The target is an HTH cro/C1-type domain-containing protein: MDISEDTFIVNLGIHVRQIREKKGLSQQDLADDCGITQNQVGRIERAEINTTVKTLVRIANALDVEPKELLDFPLK

The starting binder is a nanobody: QVQLQESGGGLVQPGGSLRLSCAASGFTIDDYVMGWVRQAPGEGREWVSAIYWLAGITYYADSVKGRFTIARDNVKNTLYLLMDSLKSDDTAVYYCARALYYFLDNTGYVDYWGQGTQVTVSS

In silico complex, binder last:
């Protein structure tokens, strides 16, 4: 099964947004905790960029989740 | 509370046109994967078209490409499906749908459905 790179990045952004909102955090709150800008959080959530693994680890730490939880969204 | 209300269905001749509307309340349609799912008698539900404005992504099923156009009005928080060159195979109940993820191989990730609007294409 071939996984679409573009679909994967879209759903990653959706999933990060869902976790952030469930934790009651604004984009600015997450950005502050990650050490990145609010604009960068927004671009990740909107799938405007292909972010780095290092940035995903920062996001996971800021959201107090394991990195694997950021990837726990449907592929099929 | 989230609500989706469809309108604009009806009886139309082959080759005709219809515009379906979906008035959304309780959320902003731009923030979600939104689209139209249809169900013909005795068949399963299938995505016809979807859009995710935040990512600038639009989907059309092969059977409707070039004939249907998905659109929106942000002031009215309303989703549209402009249907042209209608065929008898387009006869179905059309549902407005909000999906949790952008994965359109099935409807399992739809979290809110409208009540549906009937489109009938016949001579």
């Amino acid at each position: 099964m071939d996984i679409s790179e573009d679909t994967f990045i879209v759903n990653l952004g959706i999933h990060v947004r869902q976790i952030r909102e469930k934790k009651g955090l604004s984009q600015q709150d997450l950005a502050d905790d990650c050490g990145i800008t609010q604009n960068q959080v927004g671009r990740i959530e909107r799938a405007e960029i292909n972010t780095t693994v290092k940035t995903l680890v920062r996001i996971a730490n800021a959201l107090d989740v394991e990195p694997k939880e950021l990837l726990d969204f449907p592929l099929k | 509370q989230v609500q989706l209300q469809e309108s604009g269905g009806g009886l139309v001749q082959p080759g005709g046109s219809l515009r379906l509307s979906c008035a959304a309340s309780g959320f902003t349609i731009d923030d979600y994967v939104m689209g139209w799912v249809r169900q013909a008698p005795g068949e399963g539900r299938e995505w016809v078209s979807a859009i995710y404005w935040l990512a600038g992504i639009t989907y059309y099923a092969d059977s409707v490409k070039g004939r249907f156009t998905i659109a929106r009005d942000n002031v009215k928080n309303t989703l549209y499906l402009l249907m042209d060159s209608l065929k008898s195979d387009d006869t179905a109940v059309y549902y407005c749908a909000r999906a949790l993820y952008y994965f359109l191989d099935n409807t399992g990730y739809v979290d809110y459905w409208g009540q549906g609007t009937q489109v009938t294409v016949s001579s």

Both chains are numbered sequentially, without an antibody numbering scheme. The site on the target combines helical residues (Thr7, Val10, Asn11, Ile14, His15, Arg17, Gln18 and Arg46) with loop residues (Ala47 and the tail from Asp72 to Lys76). At the start, the binder's CDR1 meets target Arg17, CDR2 covers target Val10 and Ile14, and CDR3 spans that helix and the tail.

Every structure and outcome here reflects a computer model's judgment of the interface, and none comes from an experiment. Each variant is made from, and compared with, the best design so far, called the working design.

## Variant 1

What happens when W53L in CDR2 is combined with Y102F in CDR3?

The pair is predicted to stabilize the complex, and both substitutions are kept. Position 53 has no consistent target contact with either side chain. Position 102 loses its hydroxyl and its packing against target Val10, but its backbone still hydrogen-bonds to target Asn11. These contacts do not explain the gain, and neither substitution can be credited alone.

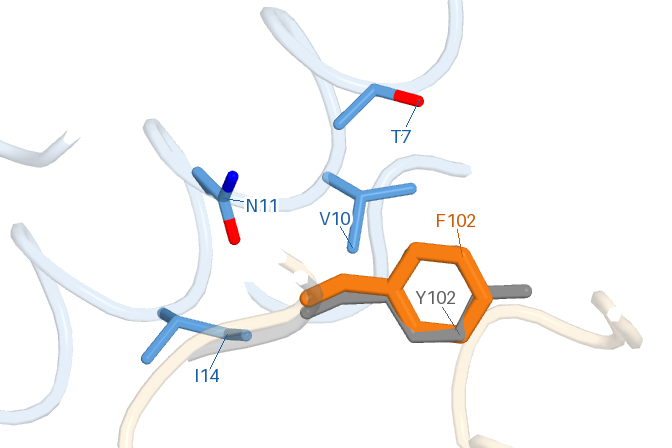
Y102F is shown with the old side chain in gray, the new one in orange, and target Thr7, Val10, Asn11 and Ile14 in blue. Here and below, any dashes link polar atoms that lie close in one sampled model; the description keeps to bonds found in a majority of the models.

## Variant 2

How does A55G, which removes a methyl group from CDR2, fare?

It scores far below the working design and is dropped. Ala55 rests against target Val10, a contact glycine cannot maintain. Other contacts shift too: binder Ile57 gains target Ala47, while binder Tyr101 loses its packing against target His15. Lost nonpolar contact and a more flexible loop may both contribute.

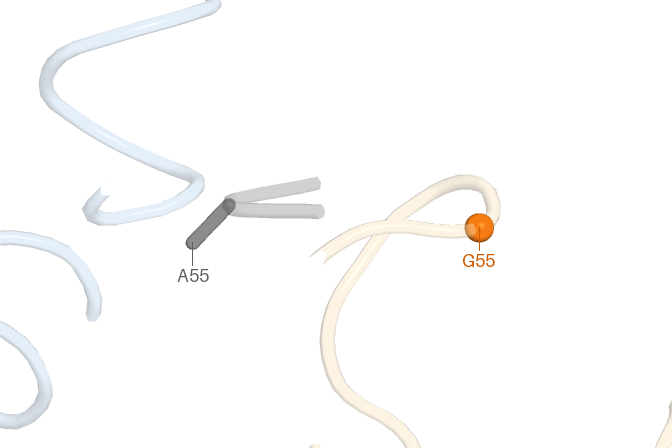
A55G is shown with the old binder laid onto the new pose and no target residue near enough to draw.

## Variant 3

What does A99N, placing a polar amide in CDR3, do?

Predicted affinity is higher, and Asn99 joins the working design. Neither alanine nor asparagine steadily touches the target, so an effect on loop shape is possible but unproven.

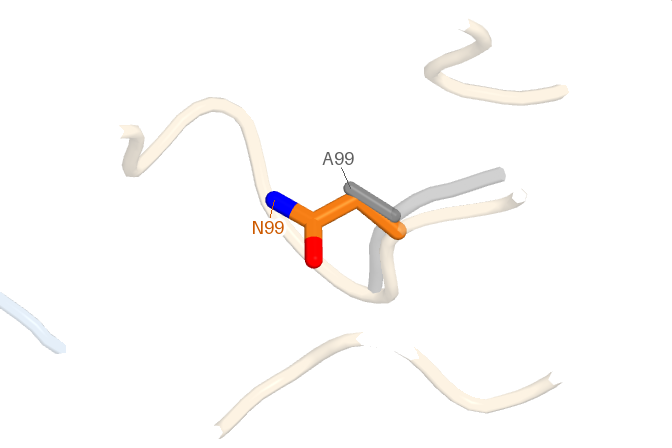
A99N is shown with no target residue within drawing range.

## Variant 4

Does Y101W in CDR3 raise or lower predicted affinity?

It lowers it, so Tyr101 stays. Both rings lie against target Asn11, Ile14, His15, Gln18, Phe73 and Pro74, but only tyrosine hydrogen-bonds to His15 and Gln18. This partly polar patch seems to favor a ring that carries a suitably placed hydroxyl.

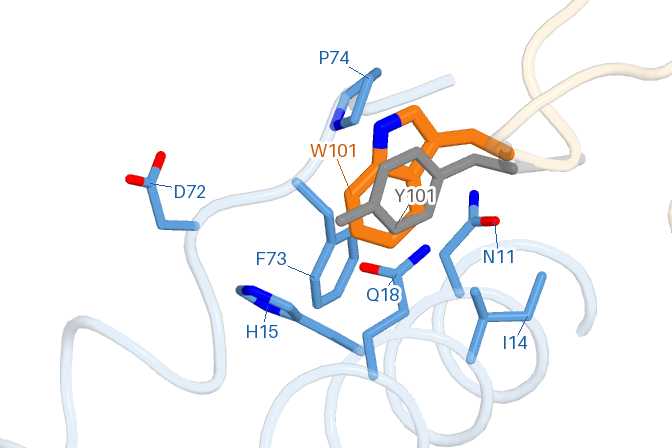
Y101W is shown among target Asn11, Ile14, His15, Gln18, Phe73 and Pro74.

## Variant 5

What follows from F102S in CDR3?

The substitution is computed to be highly unfavorable and is discarded. Phe102 makes a backbone hydrogen bond to target Asn11, whereas the serine variant cannot be reliably placed on the target. Serine has the same backbone groups, so the ring may help hold CDR3 in shape.

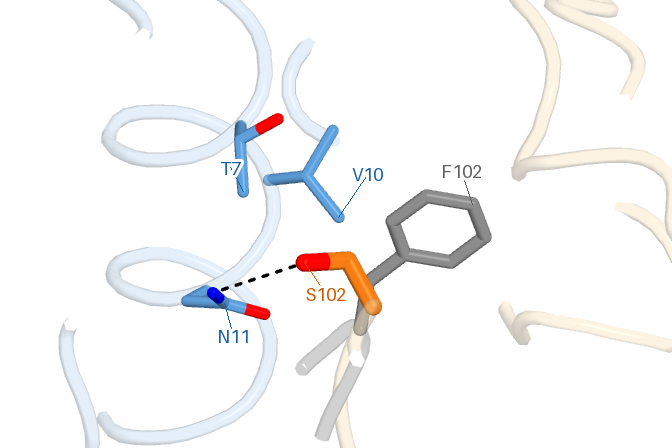
F102S appears with target Thr7, Val10 and Asn11.

## Variant 6

How does the complex respond to Y52K in CDR2?

Lysine is predicted to destabilize it greatly, and Tyr52 is retained. Tyrosine covers target Val10 and Ile14, but lysine reaches only Val10. Binder Leu100 also loses its backbone hydrogen bond to target Gln18. A flexible, charged chain is probably a poor cover for this hydrophobic surface.

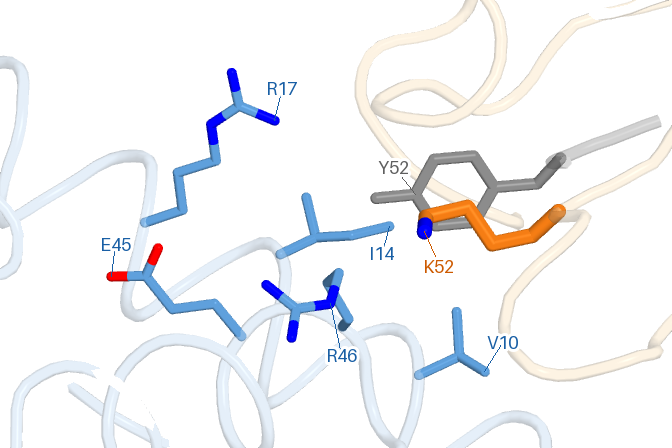
Y52K is shown beside target Val10, Ile14, Arg17, Glu45 and Arg46.

## Variant 7

Where does the CDR3 pair D105G and Y109F rank?

It scores below the working design, and neither substitution is kept. Asp105 lies against target Lys76, which glycine only grazes, while Phe109 preserves tyrosine's contact with target Pro74. The cost could come from removing an acid near a lysine, loosening the loop or losing the hydroxyl.

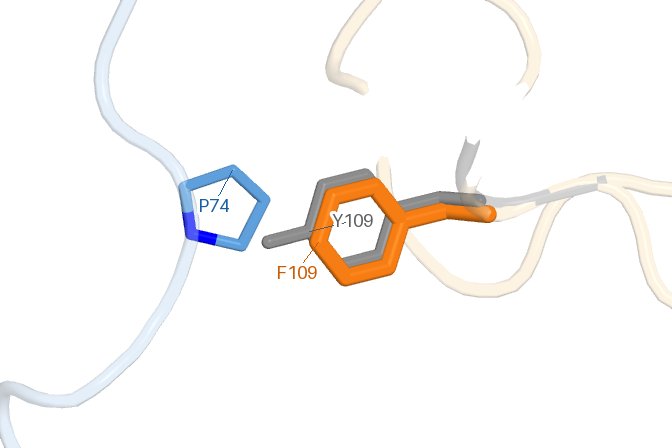
Y109F is shown with target Pro74.

## Variant 8

What is the effect of Y109G in CDR3?

Predicted affinity is much lower, so Tyr109 remains. Glycine gives up the contact with target Pro74, and binder Leu100 and Tyr101 lose a backbone hydrogen bond and packing, respectively, at target Gln18. Aromatic rings sit well against proline, and this one may also brace the rest of CDR3.

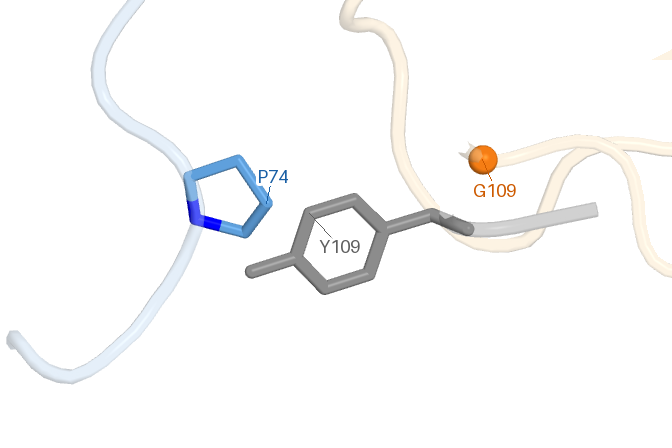
Y109G appears alongside target Pro74.

## Variant 9

How does Y101L, an aromatic-to-aliphatic change in CDR3, compare?

It scores far below the working design and is set aside. Tyr101 bridges the target's helix and tail, but with leucine no dependable binding arrangement emerges. Given tryptophan's milder loss, both the aromatic surface and the hydrogen bonds probably matter.

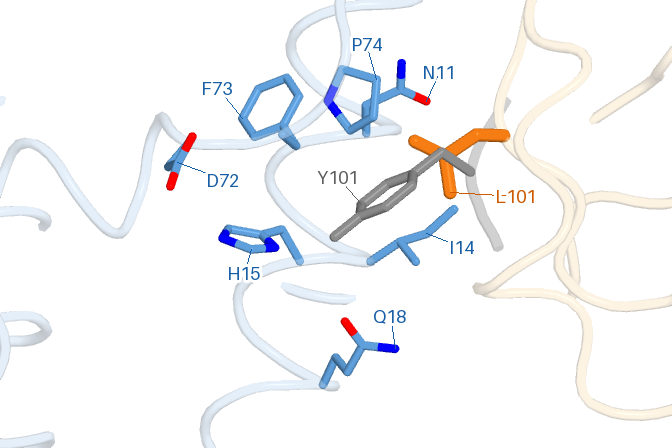
Y101L is shown with target Asn11, Ile14, His15, Gln18, Phe73 and Pro74.

## Variant 10

What comes of pairing Y52F in CDR2 with F103G in CDR3?

Together they are computed to be strongly unfavorable, and both are dropped. Phe52 still covers target Val10 and Ile14. Phe103 lies along target Pro74, Leu75 and Lys76, whereas glycine merely brushes Asn11 and Lys76. Lost packing on the tail is a plausible cause, though the missing hydroxyl at position 52 cannot be excluded.

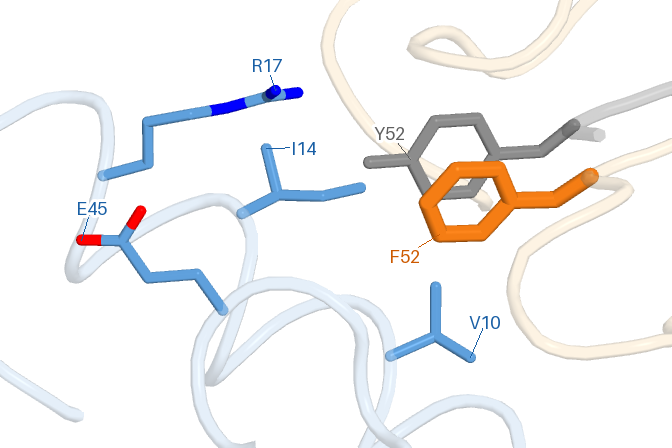
Y52F is shown near target Val10, Ile14, Arg17 and Glu45.

## Variant 11

Which way do I57Y in CDR2 and F102Y in CDR3 move predicted affinity?

It falls sharply, and the working design stands. Tyr57 keeps isoleucine's contact with target Val10 and adds target Asp6, while Tyr102 retains the backbone hydrogen bond to target Asn11. The contacts leave the loss unexplained, and it cannot be assigned to either substitution.

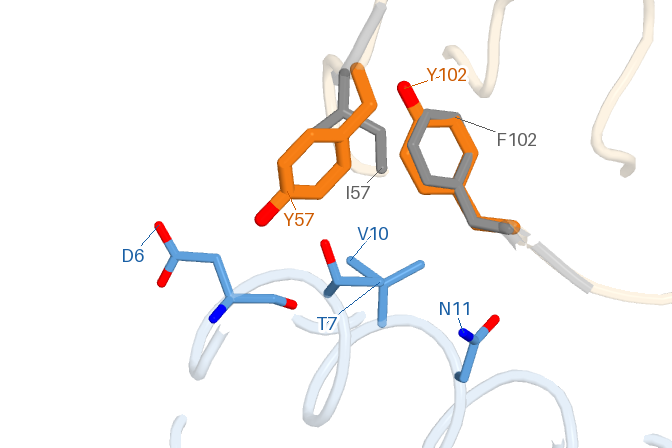
F102Y and I57Y appear with target Asp6, Thr7, Val10 and Asn11.

## Variant 12

What do Y52R and I57R do together in CDR2?

They are predicted to destabilize the complex severely and are not adopted. Tyr52 and Ile57 both touch target Val10, and Tyr52 also meets target Ile14. With two arginines the binder's placement becomes uncertain, perhaps because neighboring positive charges suit this nonpolar patch poorly.

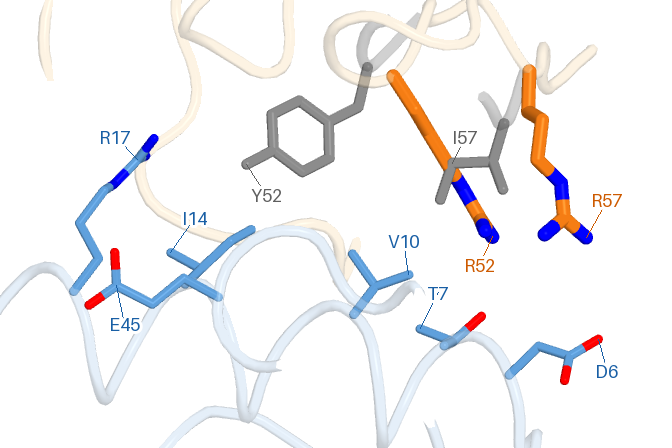
Y52R and I57R are shown on the earlier design's pose, with target Asp6, Thr7, Val10, Ile14, Arg17 and Glu45.

## Variant 13

How does Y52I, a branched hydrophobic replacement in CDR2, perform?

Predicted affinity is far lower, so tyrosine stays. Isoleucine keeps target Val10 but misses Ile14. Binder Ala55 and Ile57 also lose Val10, and binder Leu100 loses its hydrogen bond to target Gln18. Hydrophobicity alone seems insufficient here without the reach and flat shape of a ring.

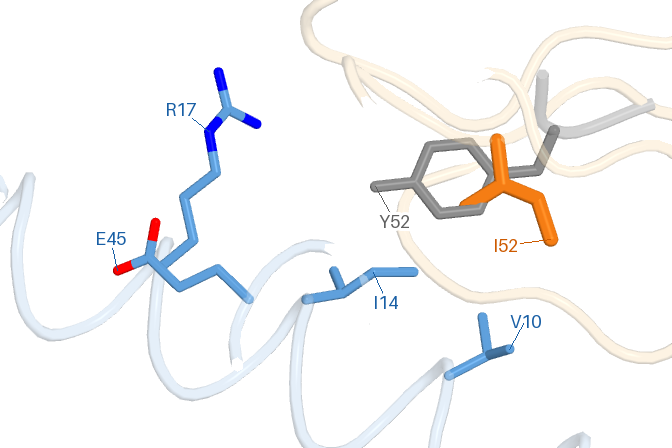
Y52I is shown with target Val10, Ile14, Arg17 and Glu45.

## Variant 14

What results from A55V, which enlarges a CDR2 side chain?

It is computed to be favorable and enters the working design. Valine keeps alanine's contact with target Val10 and extends to target Arg46 and Ala47, although binder Phe103 and Asp105 lose their packing against target Lys76. The order of glycine, then alanine, then valine suggests that nonpolar bulk fills available space here.

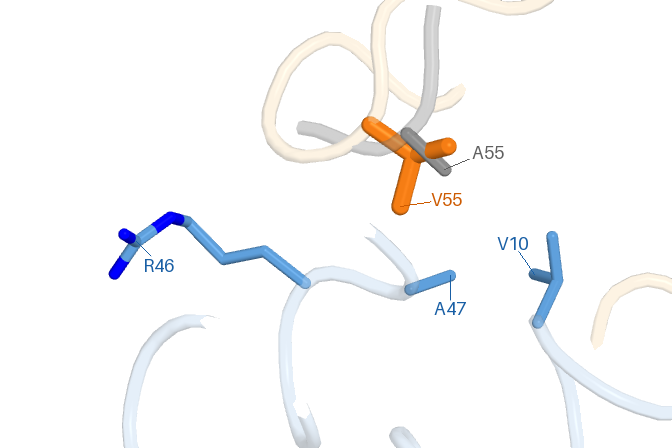
A55V is shown beside target Val10, Arg46 and Ala47.

## Variant 15

Where does Y32R in CDR1 place the binder?

It scores below the working design and is not kept. Tyr32 lightly touches target Arg17, whereas the new arginine makes no lasting contact. Binder Asp31 trades its backbone hydrogen bond to Arg17 for a salt bridge. Repulsion between the two arginines may contribute to the loss.

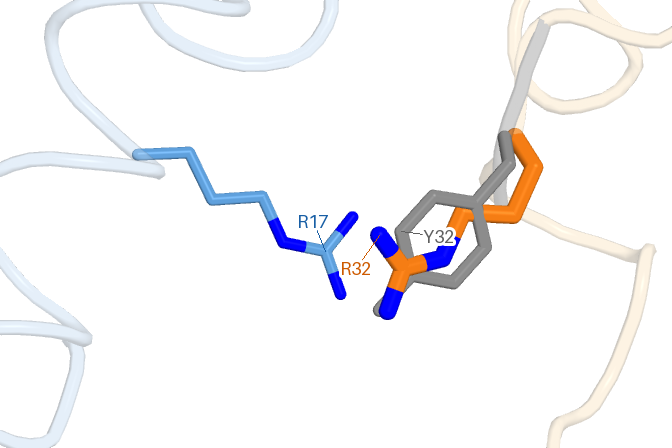
Y32R appears with target Arg17.

## Variant 16

What happens when L104V shortens a CDR3 side chain?

Predicted affinity is essentially unchanged, and the working design keeps Leu104. Neither residue makes a persistent target contact, which fits the neutral outcome.

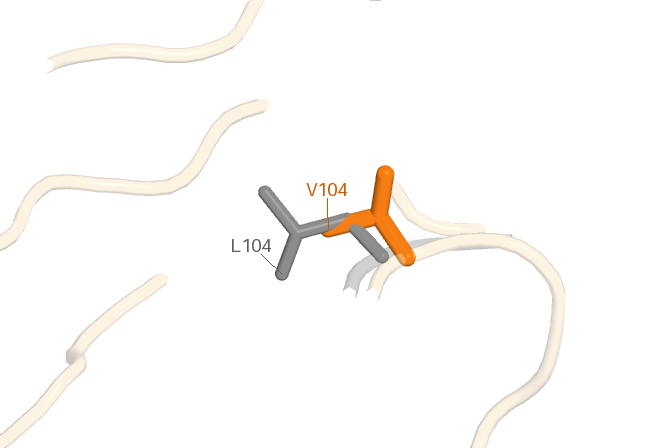
L104V is shown with no target residue close enough to include.

## The resulting design

The best design overall carries W53L, A55V, A99N and Y102F: QVQLQESGGGLVQPGGSLRLSCAASGFTIDDYVMGWVRQAPGEGREWVSAIYLLVGITYYADSVKGRFTIARDNVKNTLYLLMDSLKSDDTAVYYCARNLYFFLDNTGYVDYWGQGTQVTVSS

It scores far above the starting nanobody, and its interface is predicted with moderate confidence.

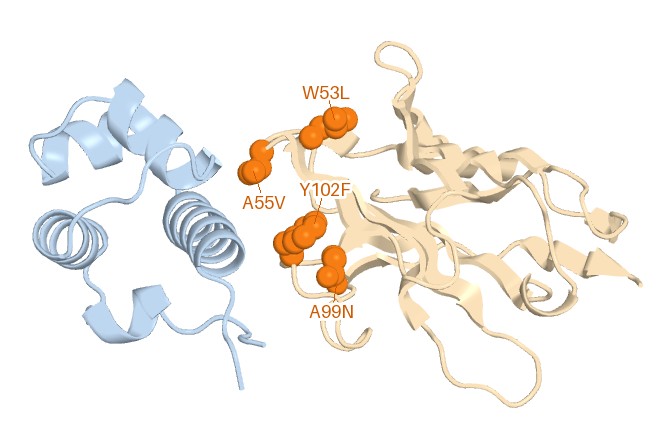
The whole final complex is shown with the target in pale blue, the binder in pale orange and the side chains that differ from the start as orange spheres.

## What this target wants from a binder

In CDR3, the predictions favor tyrosine at position 101, where the ring spans the target's helix and tail and the residue hydrogen-bonds to target His15 and Gln18. They favor a ring at 109 against target Pro74, and probably one at 103 against target Pro74 and Leu75, though 103 is changed only in a pair. Phenylalanine at 102 is strongly preferred to serine. The backbones of binder Asp31, Leu100 and Phe102 add hydrogen bonds to target Arg17, Gln18 and Asn11, respectively.

In CDR2, they favor a largely nonpolar cover for target Val10: an aromatic at 52 that also reaches target Ile14, valine at 55 extending to target Arg46 and Ala47, and the retained isoleucine at 57. Positions without direct contact can matter too, as Asn99 shows.

The predictions argue against glycine at 55 or 109, aliphatic replacements for Tyr52 or Tyr101, and positive charge facing the target's hydrophobic patch or its Arg17.